A minibinder against a methyltransferase

The binder covers a patch of loops and short stretches of strand on a methyltransferase, where proline and isoleucine side chains lie among polar and charged groups. The binder has 80 residues and meets this surface with two helices.

Target sequence: MEKGERKNVYQVYNKIGDWFAENRYADSVERAYLDAIIEQLPPIASMLDVGCGNGKPILEYFITHNIRAVGIDGSEKMIELARNNFPDTRLMLLDMRQMQLGEKFDVIIAWHSFFHLPAEDQPAMFEVFRDHLKPDGFLLFTSGTERGEAWGMNGGENLFHASLATEEYRLLLESNHFVVLKHQVNDPDCGGANVWMAKYKPQ

Starting binder sequence: MTEEQRKELDKLRKKVQDAVIEVVDELKDAAEELFYFLKKQGVSKKNLRRVMKSFYKMIEKINPGRDEFIDKAYEVLERL

Backbone model:
């Protein structure tokens, strides 16, 4: 086991789930994006948190705004933590690559989760996101800044990250009928995650 | 289960899923009208929130029920 788990990073979160929950900080950057989306939602709306972890802070924020929130995560440990935090919320143990919920949402958020997929698995996810969004629905996700793979130690375990090039993401979004509303490079030097906010505009 | 049987069952699964999507959308539209009516009658924010939560609880039962129905169909066909 030279580098660690590349294909199914959620298995690593089974090992570090408690550490991650104890050592995570609220990110004020996401709140501004969440507020911008919530401000534009209809009175009765729904959201899907893809890779929801323990449900904080993303799922929690939507719950406190009286928006129906649904979460998925591939990690058994993370879903256990989320269910303890939000026992009345629909939370599913599910690999996002196999997501077929038979539901459409007003918002899909993949915050610091999507980039754990190998690069070869990322393109197909845009069809999956599209198929779970209502017309005019929002997609919010974070990605890397340039094509490649990276590994980082977290809680004593090596976490895999992958990225496509920025223009590859733009083309994937456009070919799946997303209009990019905002693309923000997250500077300075914290690993440089990019934030993408897009709206689904079917033909 | 044969490949042909699975393909047909997958197609029928989608039909059931699409029908439920339409039902949920119609329910949301009706709930918004009900919500606006209650608001116009002077119902407090607290009680409006209770009505909204009740609607969300109903929705949370519809999709699990659909999934049980579909899963049962796959199960009985696989046993042939």
């Amino acid at each position: 086991m030279e580098k660690g788990e590349r294909k199914n990073v959620y298995q690593v979160y089974n090992k570090i789930g408690d550490w991650f929950a104890e050592n995570r900080y609220a990110d004020s950057v996401e709140r501004a994006y969440l507020d911008a989306i919530i401000e534009q939602l209809p009175p009765i709306a729904s959201m899907l948190d893809v890779g929801c972890g323990n449900g904080k802070p993303i799922l929690e924020y939507f719950i406190t705004h009286n928006i129906r929130a649904v979460g998925i995560d591939g990690s058994e440990k993370m879903i256990e933590l989320a269910r303890n935090n939000f026992p009345d919320t629909r939370l599913m143990l599910l690999d996002m690559r196999q997501m077929q919920l038979g539901e459409k949402f007003d918002v899909i958020i993949a915050w610091h989760s999507f980039f754990h997929l190998p690069a070869e698995d990322q393109p197909a996810m845009f069809e999956v996101f599209r198929d779970h969004l209502k017309p005019d629905g929002f997609l919010l996700f974070t990605s890397g800044t340039e094509r490649g793979e990276a590994w980082g130690m977290n809680g004593g375990e090596n976490l895999f990250h992958a990225s496509l090039a920025t223009e590859e993401y733009r083309l994937l979004l456009e070919s799946n009928h997303f209009v990019v509303l905002k693309h923000q490079v997250n500077d300075p030097d914290c690993g440089g995650a990019n934030v993408w906010m897009a709206k689904y505009k079917p033909q | 289960m044969t490949e042909e049987q699975r393909k047909e069952l997958d197609k029928l699964r989608k039909k059931v899923q699409d029908a439920v999507i339409e039902v949920v959308d119609e329910l949301k539209d009706a709930a918004e009208e009900l919500f606006y009516f209650l608001k116009k009658q002077g119902v407090s924010k607290k009680n409006l929130r209770r009505v909204m939560k009740s609607f969300y609880k109903m929705i949370e039962k519809i999709n699990p029920g659909r999934d049980e129905f579909i899963d049962k169909a796959y199960e009985v066909l696989e046993r042939l």

All structures here are computer models, and every effect on binding is predicted by evaluating those models, not measured. Each design is compared with the parent sequence, meaning the best one up to that point.

1. The mutation p.Arg66Lys gives a predicted loss. Binder Arg66, on helix 2, hydrogen-bonds to the backbone of target Leu101 and Gly102 and rests against Gly102. Lysine keeps the charge but is shorter and lacks the branched guanidinium group. The variant cannot be placed reliably on the target, so the cause of the loss is uncertain. The starting design remains the parent sequence.

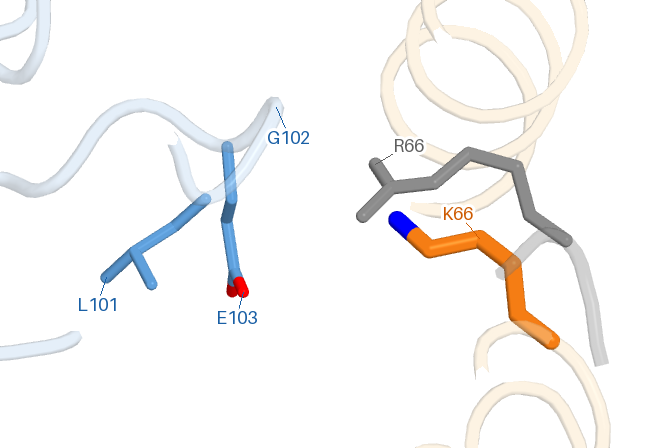
The p.Arg66Lys site is shown with the old side chain in gray, the new one in orange, and target Leu101, Gly102 and Glu103 in blue. Each close-up shows one of several predicted models, with close polar atoms joined by dashes; the text goes by what most predictions agree on, which may be fewer bonds.

2. With p.Asn63Tyr, the result is a predicted loss. Binder Asn63, on helix 2, lies against target Glu103 and hydrogen-bonds to it. A bulky aromatic ring may not fit where the small amide sits, although the design yields no dependable arrangement in which to check this. Asn63 stays.

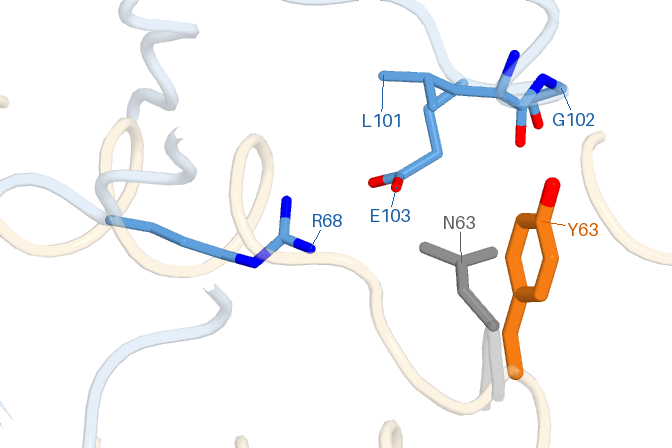
The p.Asn63Tyr variant is laid onto the parent's pose beside target Arg68, Leu101, Gly102 and Glu103.

3. On helix 1, p.Phe35Tyr brings a predicted gain. The phenylalanine has no consistent contact with the target, whereas the tyrosine meets target Pro43. Aromatic rings pair well with proline, and the hydroxyl may help this one settle at a partly exposed edge. Elsewhere, binder Glu60 comes to rest against target Arg68, and binder Asp25 loses its salt bridge to target Lys134. This design becomes the parent sequence.

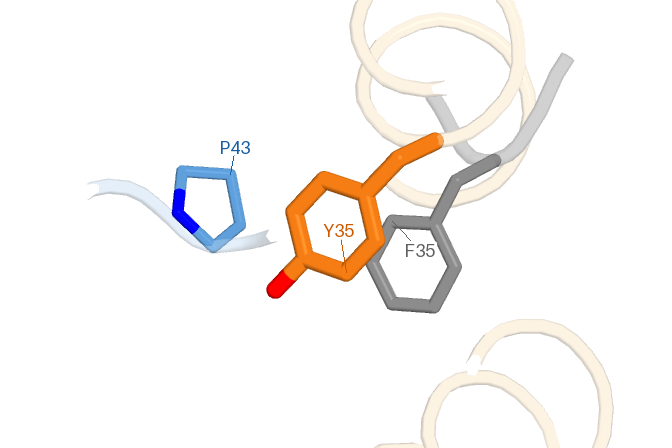
The p.Phe35Tyr site is shown with target Pro43.

4. A predicted gain follows from p.Glu60Asp, on helix 2. Both acids form a salt bridge with target Arg68 and touch target Arg90, but aspartate gives up the additional packing against Arg68. The contacts alone do not explain the gain; perhaps the shorter side chain sacrifices less freedom in holding the same charge pair. Asp60 is carried forward.

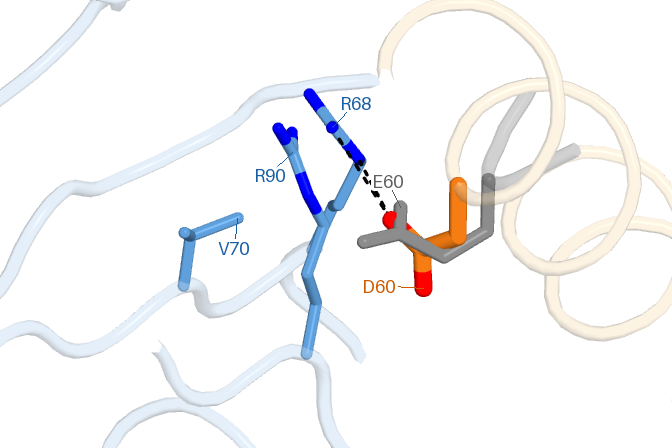
Target Arg68, Val70 and Arg90 are drawn around p.Glu60Asp.

5. Made in the updated parent sequence, p.Arg66Lys produces a large predicted loss. The arginine's hydrogen bonds to the backbone of target Leu101 and Gly102 disappear, and the lysine finds no lasting partner. Keeping a positive charge is thus not enough to keep these contacts in this model. Arg66 is retained.

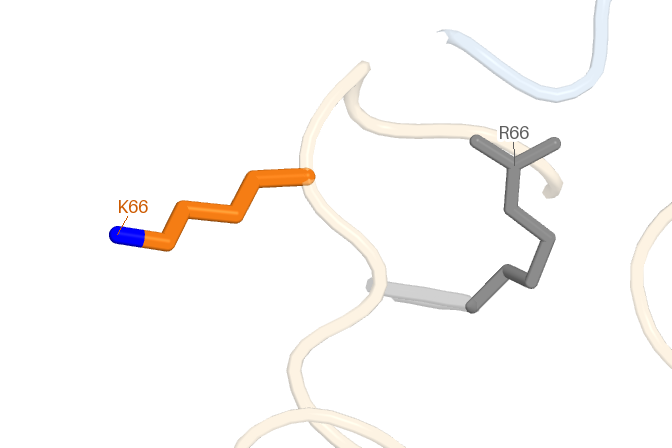
For p.Arg66Lys, the old binder is laid onto the new pose, with no target residue near enough to be drawn.

6. The mutation p.Arg66Val leaves predicted binding about the same. Valine also lacks the arginine's contacts, but binder Asn63 now trades its hydrogen bond with target Glu103 for bonds to the backbone of target Leu101 and Gly102. This rearrangement may compensate, and it shows that losing contact at binder position 66 need not be costly in itself. The parent sequence stands.

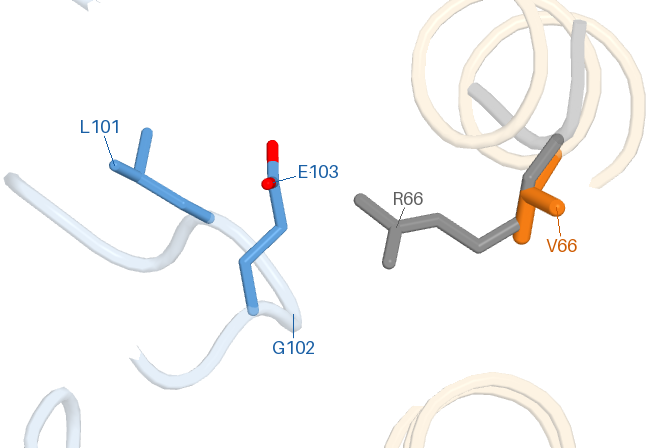
The p.Arg66Val site appears with target Leu101, Gly102 and Glu103.

7. For p.Tyr36Leu, on helix 1, the outcome is a large predicted loss. Binder Tyr36 lies against target Pro43, and with leucine in its place the complex has no trustworthy modelled geometry. A flat ring probably offers the proline a surface that a branched aliphatic group cannot match. Tyr36 is kept.

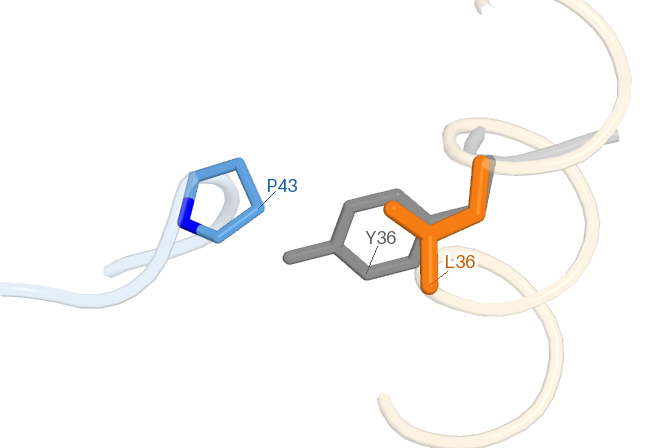
The p.Tyr36Leu variant is superimposed on the parent's pose next to target Pro43.

8. Introducing p.Asn63Asp leads to a predicted loss. Aspartate has nearly the shape of asparagine and gains a salt bridge to target Arg90. However, it cannot donate the hydrogen bond to target Glu103, and it puts a negative charge beside that acid. These costs appear to outweigh the new bridge, and the parent sequence keeps Asn63.

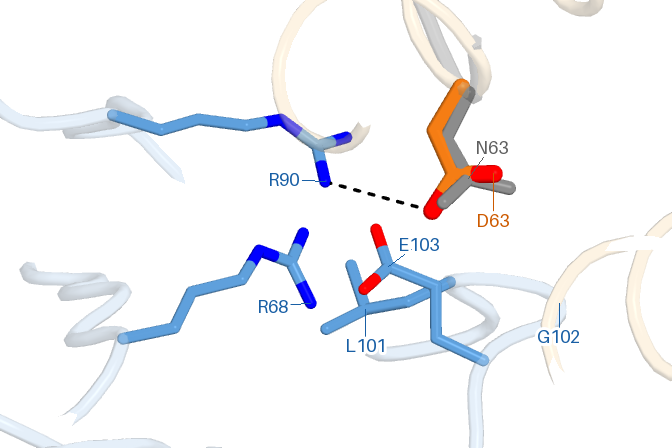
Target Arg68, Arg90, Leu101, Gly102 and Glu103 surround p.Asn63Asp.

9. A large predicted loss accompanies p.Asp60Gln. Binder Asp60 pairs with target Arg68 and touches target Arg90, while neutral glutamine cannot form a salt bridge. The variant's placement is too uncertain to reveal its contacts. Since glutamate, of similar length, does form the bridge, the missing charge is the likelier cause. Asp60 remains.

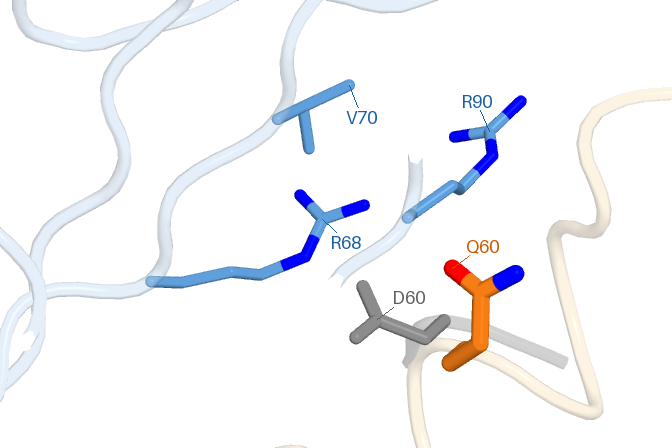
The p.Asp60Gln variant is overlaid on the parent's pose with target Arg68, Val70 and Arg90.

10. The charge reversal p.Lys28Glu, on helix 1, yields a predicted gain. Both side chains touch target Ile44, but the lysine sits near the like charge of target Lys134, with which the glutamate forms a salt bridge. Relief of that repulsion plausibly helps. Binder Ala31 also meets target Ile44, binder Glu32 shifts from Ile44 to target Pro43, and binder Asp60 adds packing against target Arg68. Glu28 enters the parent sequence.

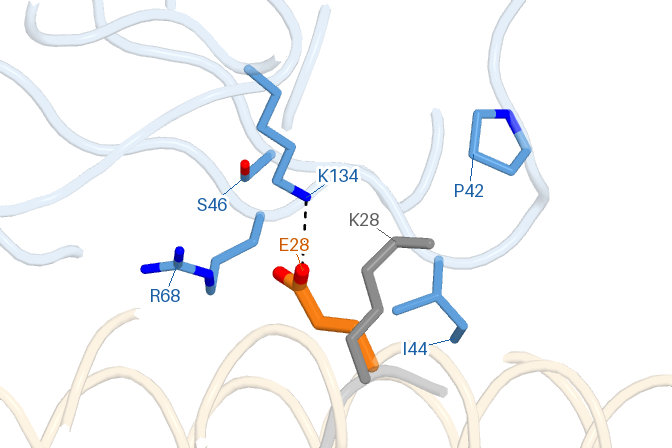
The p.Lys28Glu site is shown among target Pro42, Ile44, Ser46, Arg68 and Lys134.

11. With p.Arg49Thr, on helix 2, the prediction is essentially unchanged. Threonine touches target Asn66 as arginine does, suggesting that this contact needs neither a long side chain nor a positive charge. The mutation is not carried forward.

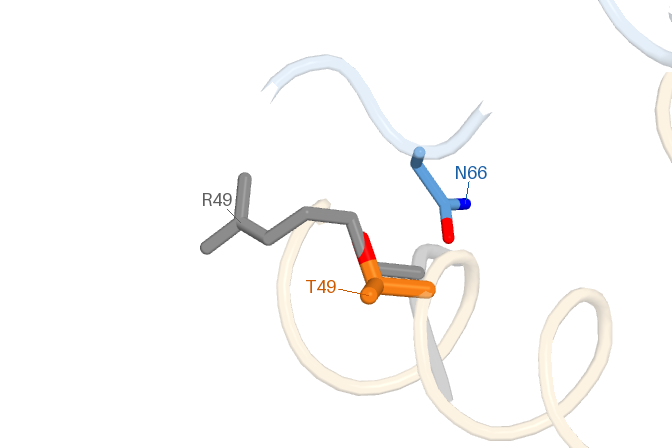
Target Asn66 is drawn beside p.Arg49Thr.

12. The design bearing p.Tyr56Phe, on helix 2, is predicted to be neutral. Binder Tyr56 hydrogen-bonds to the backbone of target Pro43, Ala45 and Asn66, and lies against target Asn66, Ile67 and Arg68. Phenylalanine loses the bonds, keeps the packing and adds a contact with target Ile44. Either the ring does most of the work or the new contact offsets the missing hydroxyl. Tyr56 stays.

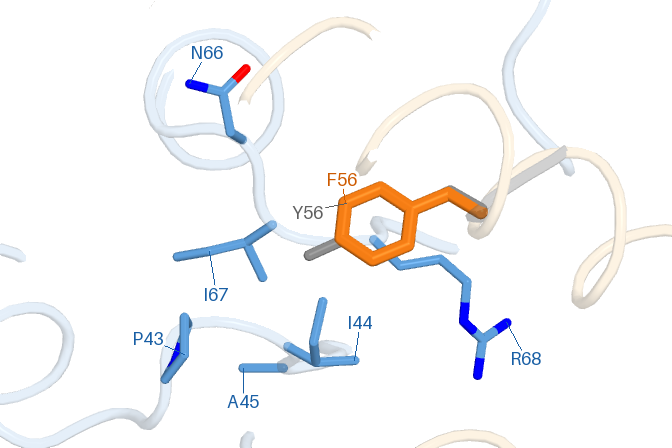
The p.Tyr56Phe site appears with target Pro43, Ile44, Ala45, Asn66, Ile67 and Arg68.

13. The double mutation p.Met52Gln/p.Arg66Lys, on helix 2, gives a predicted gain. Binder Met52 touches target Ile44 and Asn66; glutamine leaves Ile44, stays against Asn66, and hydrogen-bonds to both Asn66 and the backbone of target Pro43. Binder Lys66 keeps the arginine's bond to the backbone of target Leu101 but not its contacts with Gly102. Binder Asp67 gains a salt bridge to target Arg90, though it also nears the like charge of target Glu103. The earlier losses with lysine alone make the glutamine a tempting explanation, but those designs have different parents and Gln52 is never tested alone. The gain belongs to the pair, and both mutations are carried forward.

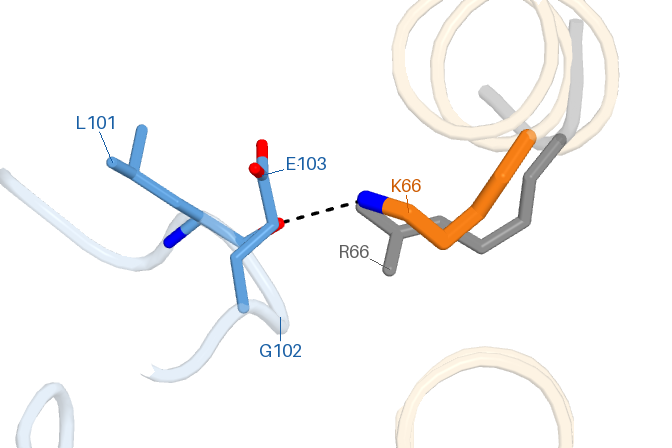
The p.Arg66Lys site of the double mutant is shown with target Leu101, Gly102 and Glu103.

14. From p.Pro64Glu comes a predicted gain. Binder Pro64 rests against target Arg90, which the glutamate only grazes, so direct contact explains little. Proline lacks a backbone amide hydrogen, and replacing it may let helix 2 adopt a more regular shape. Binder Gln17 and Lys66 gain hydrogen bonds to the backbone of target Gln100 and Gly102, respectively, although Lys66 also approaches the positive target Arg90. Binder Asp67 is no longer close to target Glu103, and binder Asp60 loses its packing against target Arg68 while keeping the salt bridge. Glu64 joins the parent sequence.

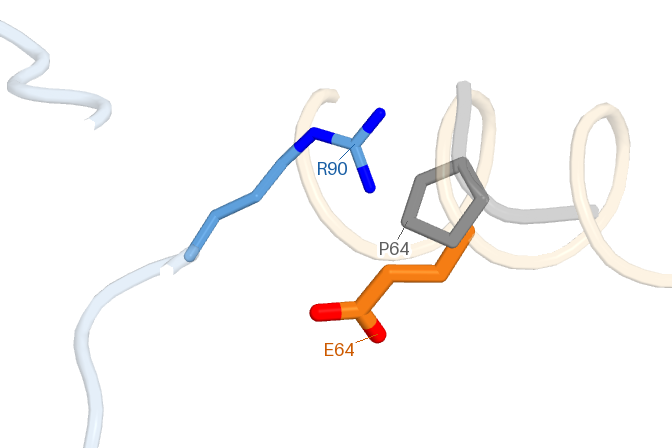
The p.Pro64Glu site is drawn with target Arg90.

15. The mutation p.Glu28Gly makes no appreciable predicted difference. Glycine loses the salt bridge to target Lys134 and keeps only a marginal contact with target Ileu-free backbone reach aside, Ile44. This suggests that the gain in design 10 owes more to removing the lysine than to forming the bridge. Glu28 is retained.

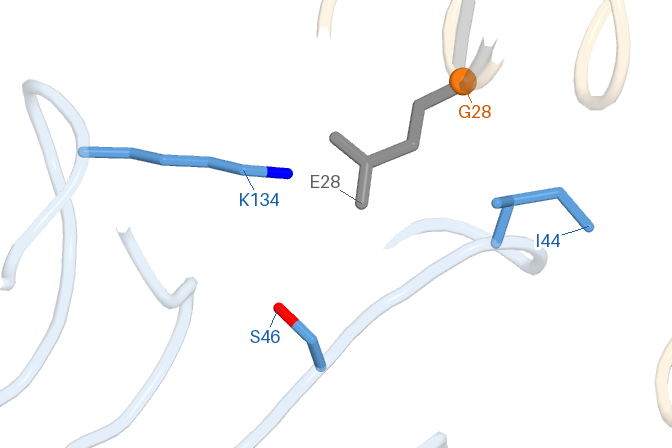
Target Ile44, Ser46 and Lys134 are shown around p.Glu28Gly.

The best sequence overall is design 14, which carries p.Lys28Glu/p.Phe35Tyr/p.Met52Gln/p.Glu60Asp/p.Pro64Glu/p.Arg66Lys. It shows a large predicted gain over the start, and its interface is modelled with confidence.

Final binder sequence: MTEEQRKELDKLRKKVQDAVIEVVDELEDAAEELYYFLKKQGVSKKNLRRVQKSFYKMIDKINEGKDEFIDKAYEVLERL

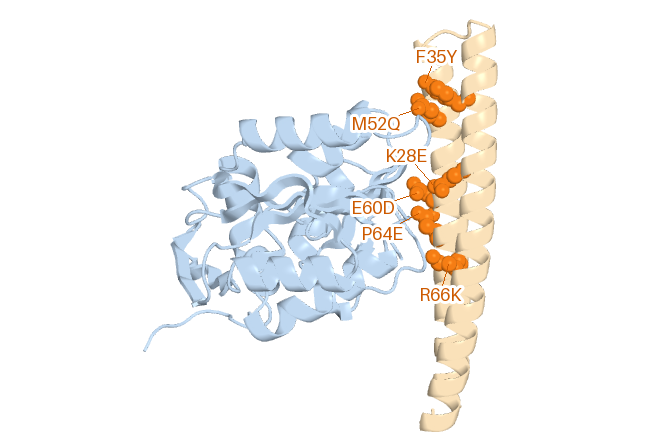
The whole final complex is shown with the target in pale blue, the binder in pale orange, and the side chains that differ from the start as orange spheres.

On helix 1, the predictions favor tyrosines at binder positions 35 and 36 against target Pro43, and avoiding a positive side chain at binder position 28, near target Lys134. On helix 2, they favor an acid at position 60, preferably aspartate, facing target Arg68, and a small neutral hydrogen-bond donor, asparagine, at position 63 beside target Glu103. Tyrosine and phenylalanine serve about equally at binder position 56, and glutamate is preferred to proline at 64. Binder Gln52 and Lys66, both bonded to target backbone, are favored as a pair, while position 49 tolerates threonine. Binder Ile21, Phe55 and Ile59 supply further packing, and Asp67 pairs with target Arg90, but these positions are untested. The predictions argue against leucine at binder position 36, losing the charge at 60, tyrosine or aspartate at 63, and lysine introduced alone at 66.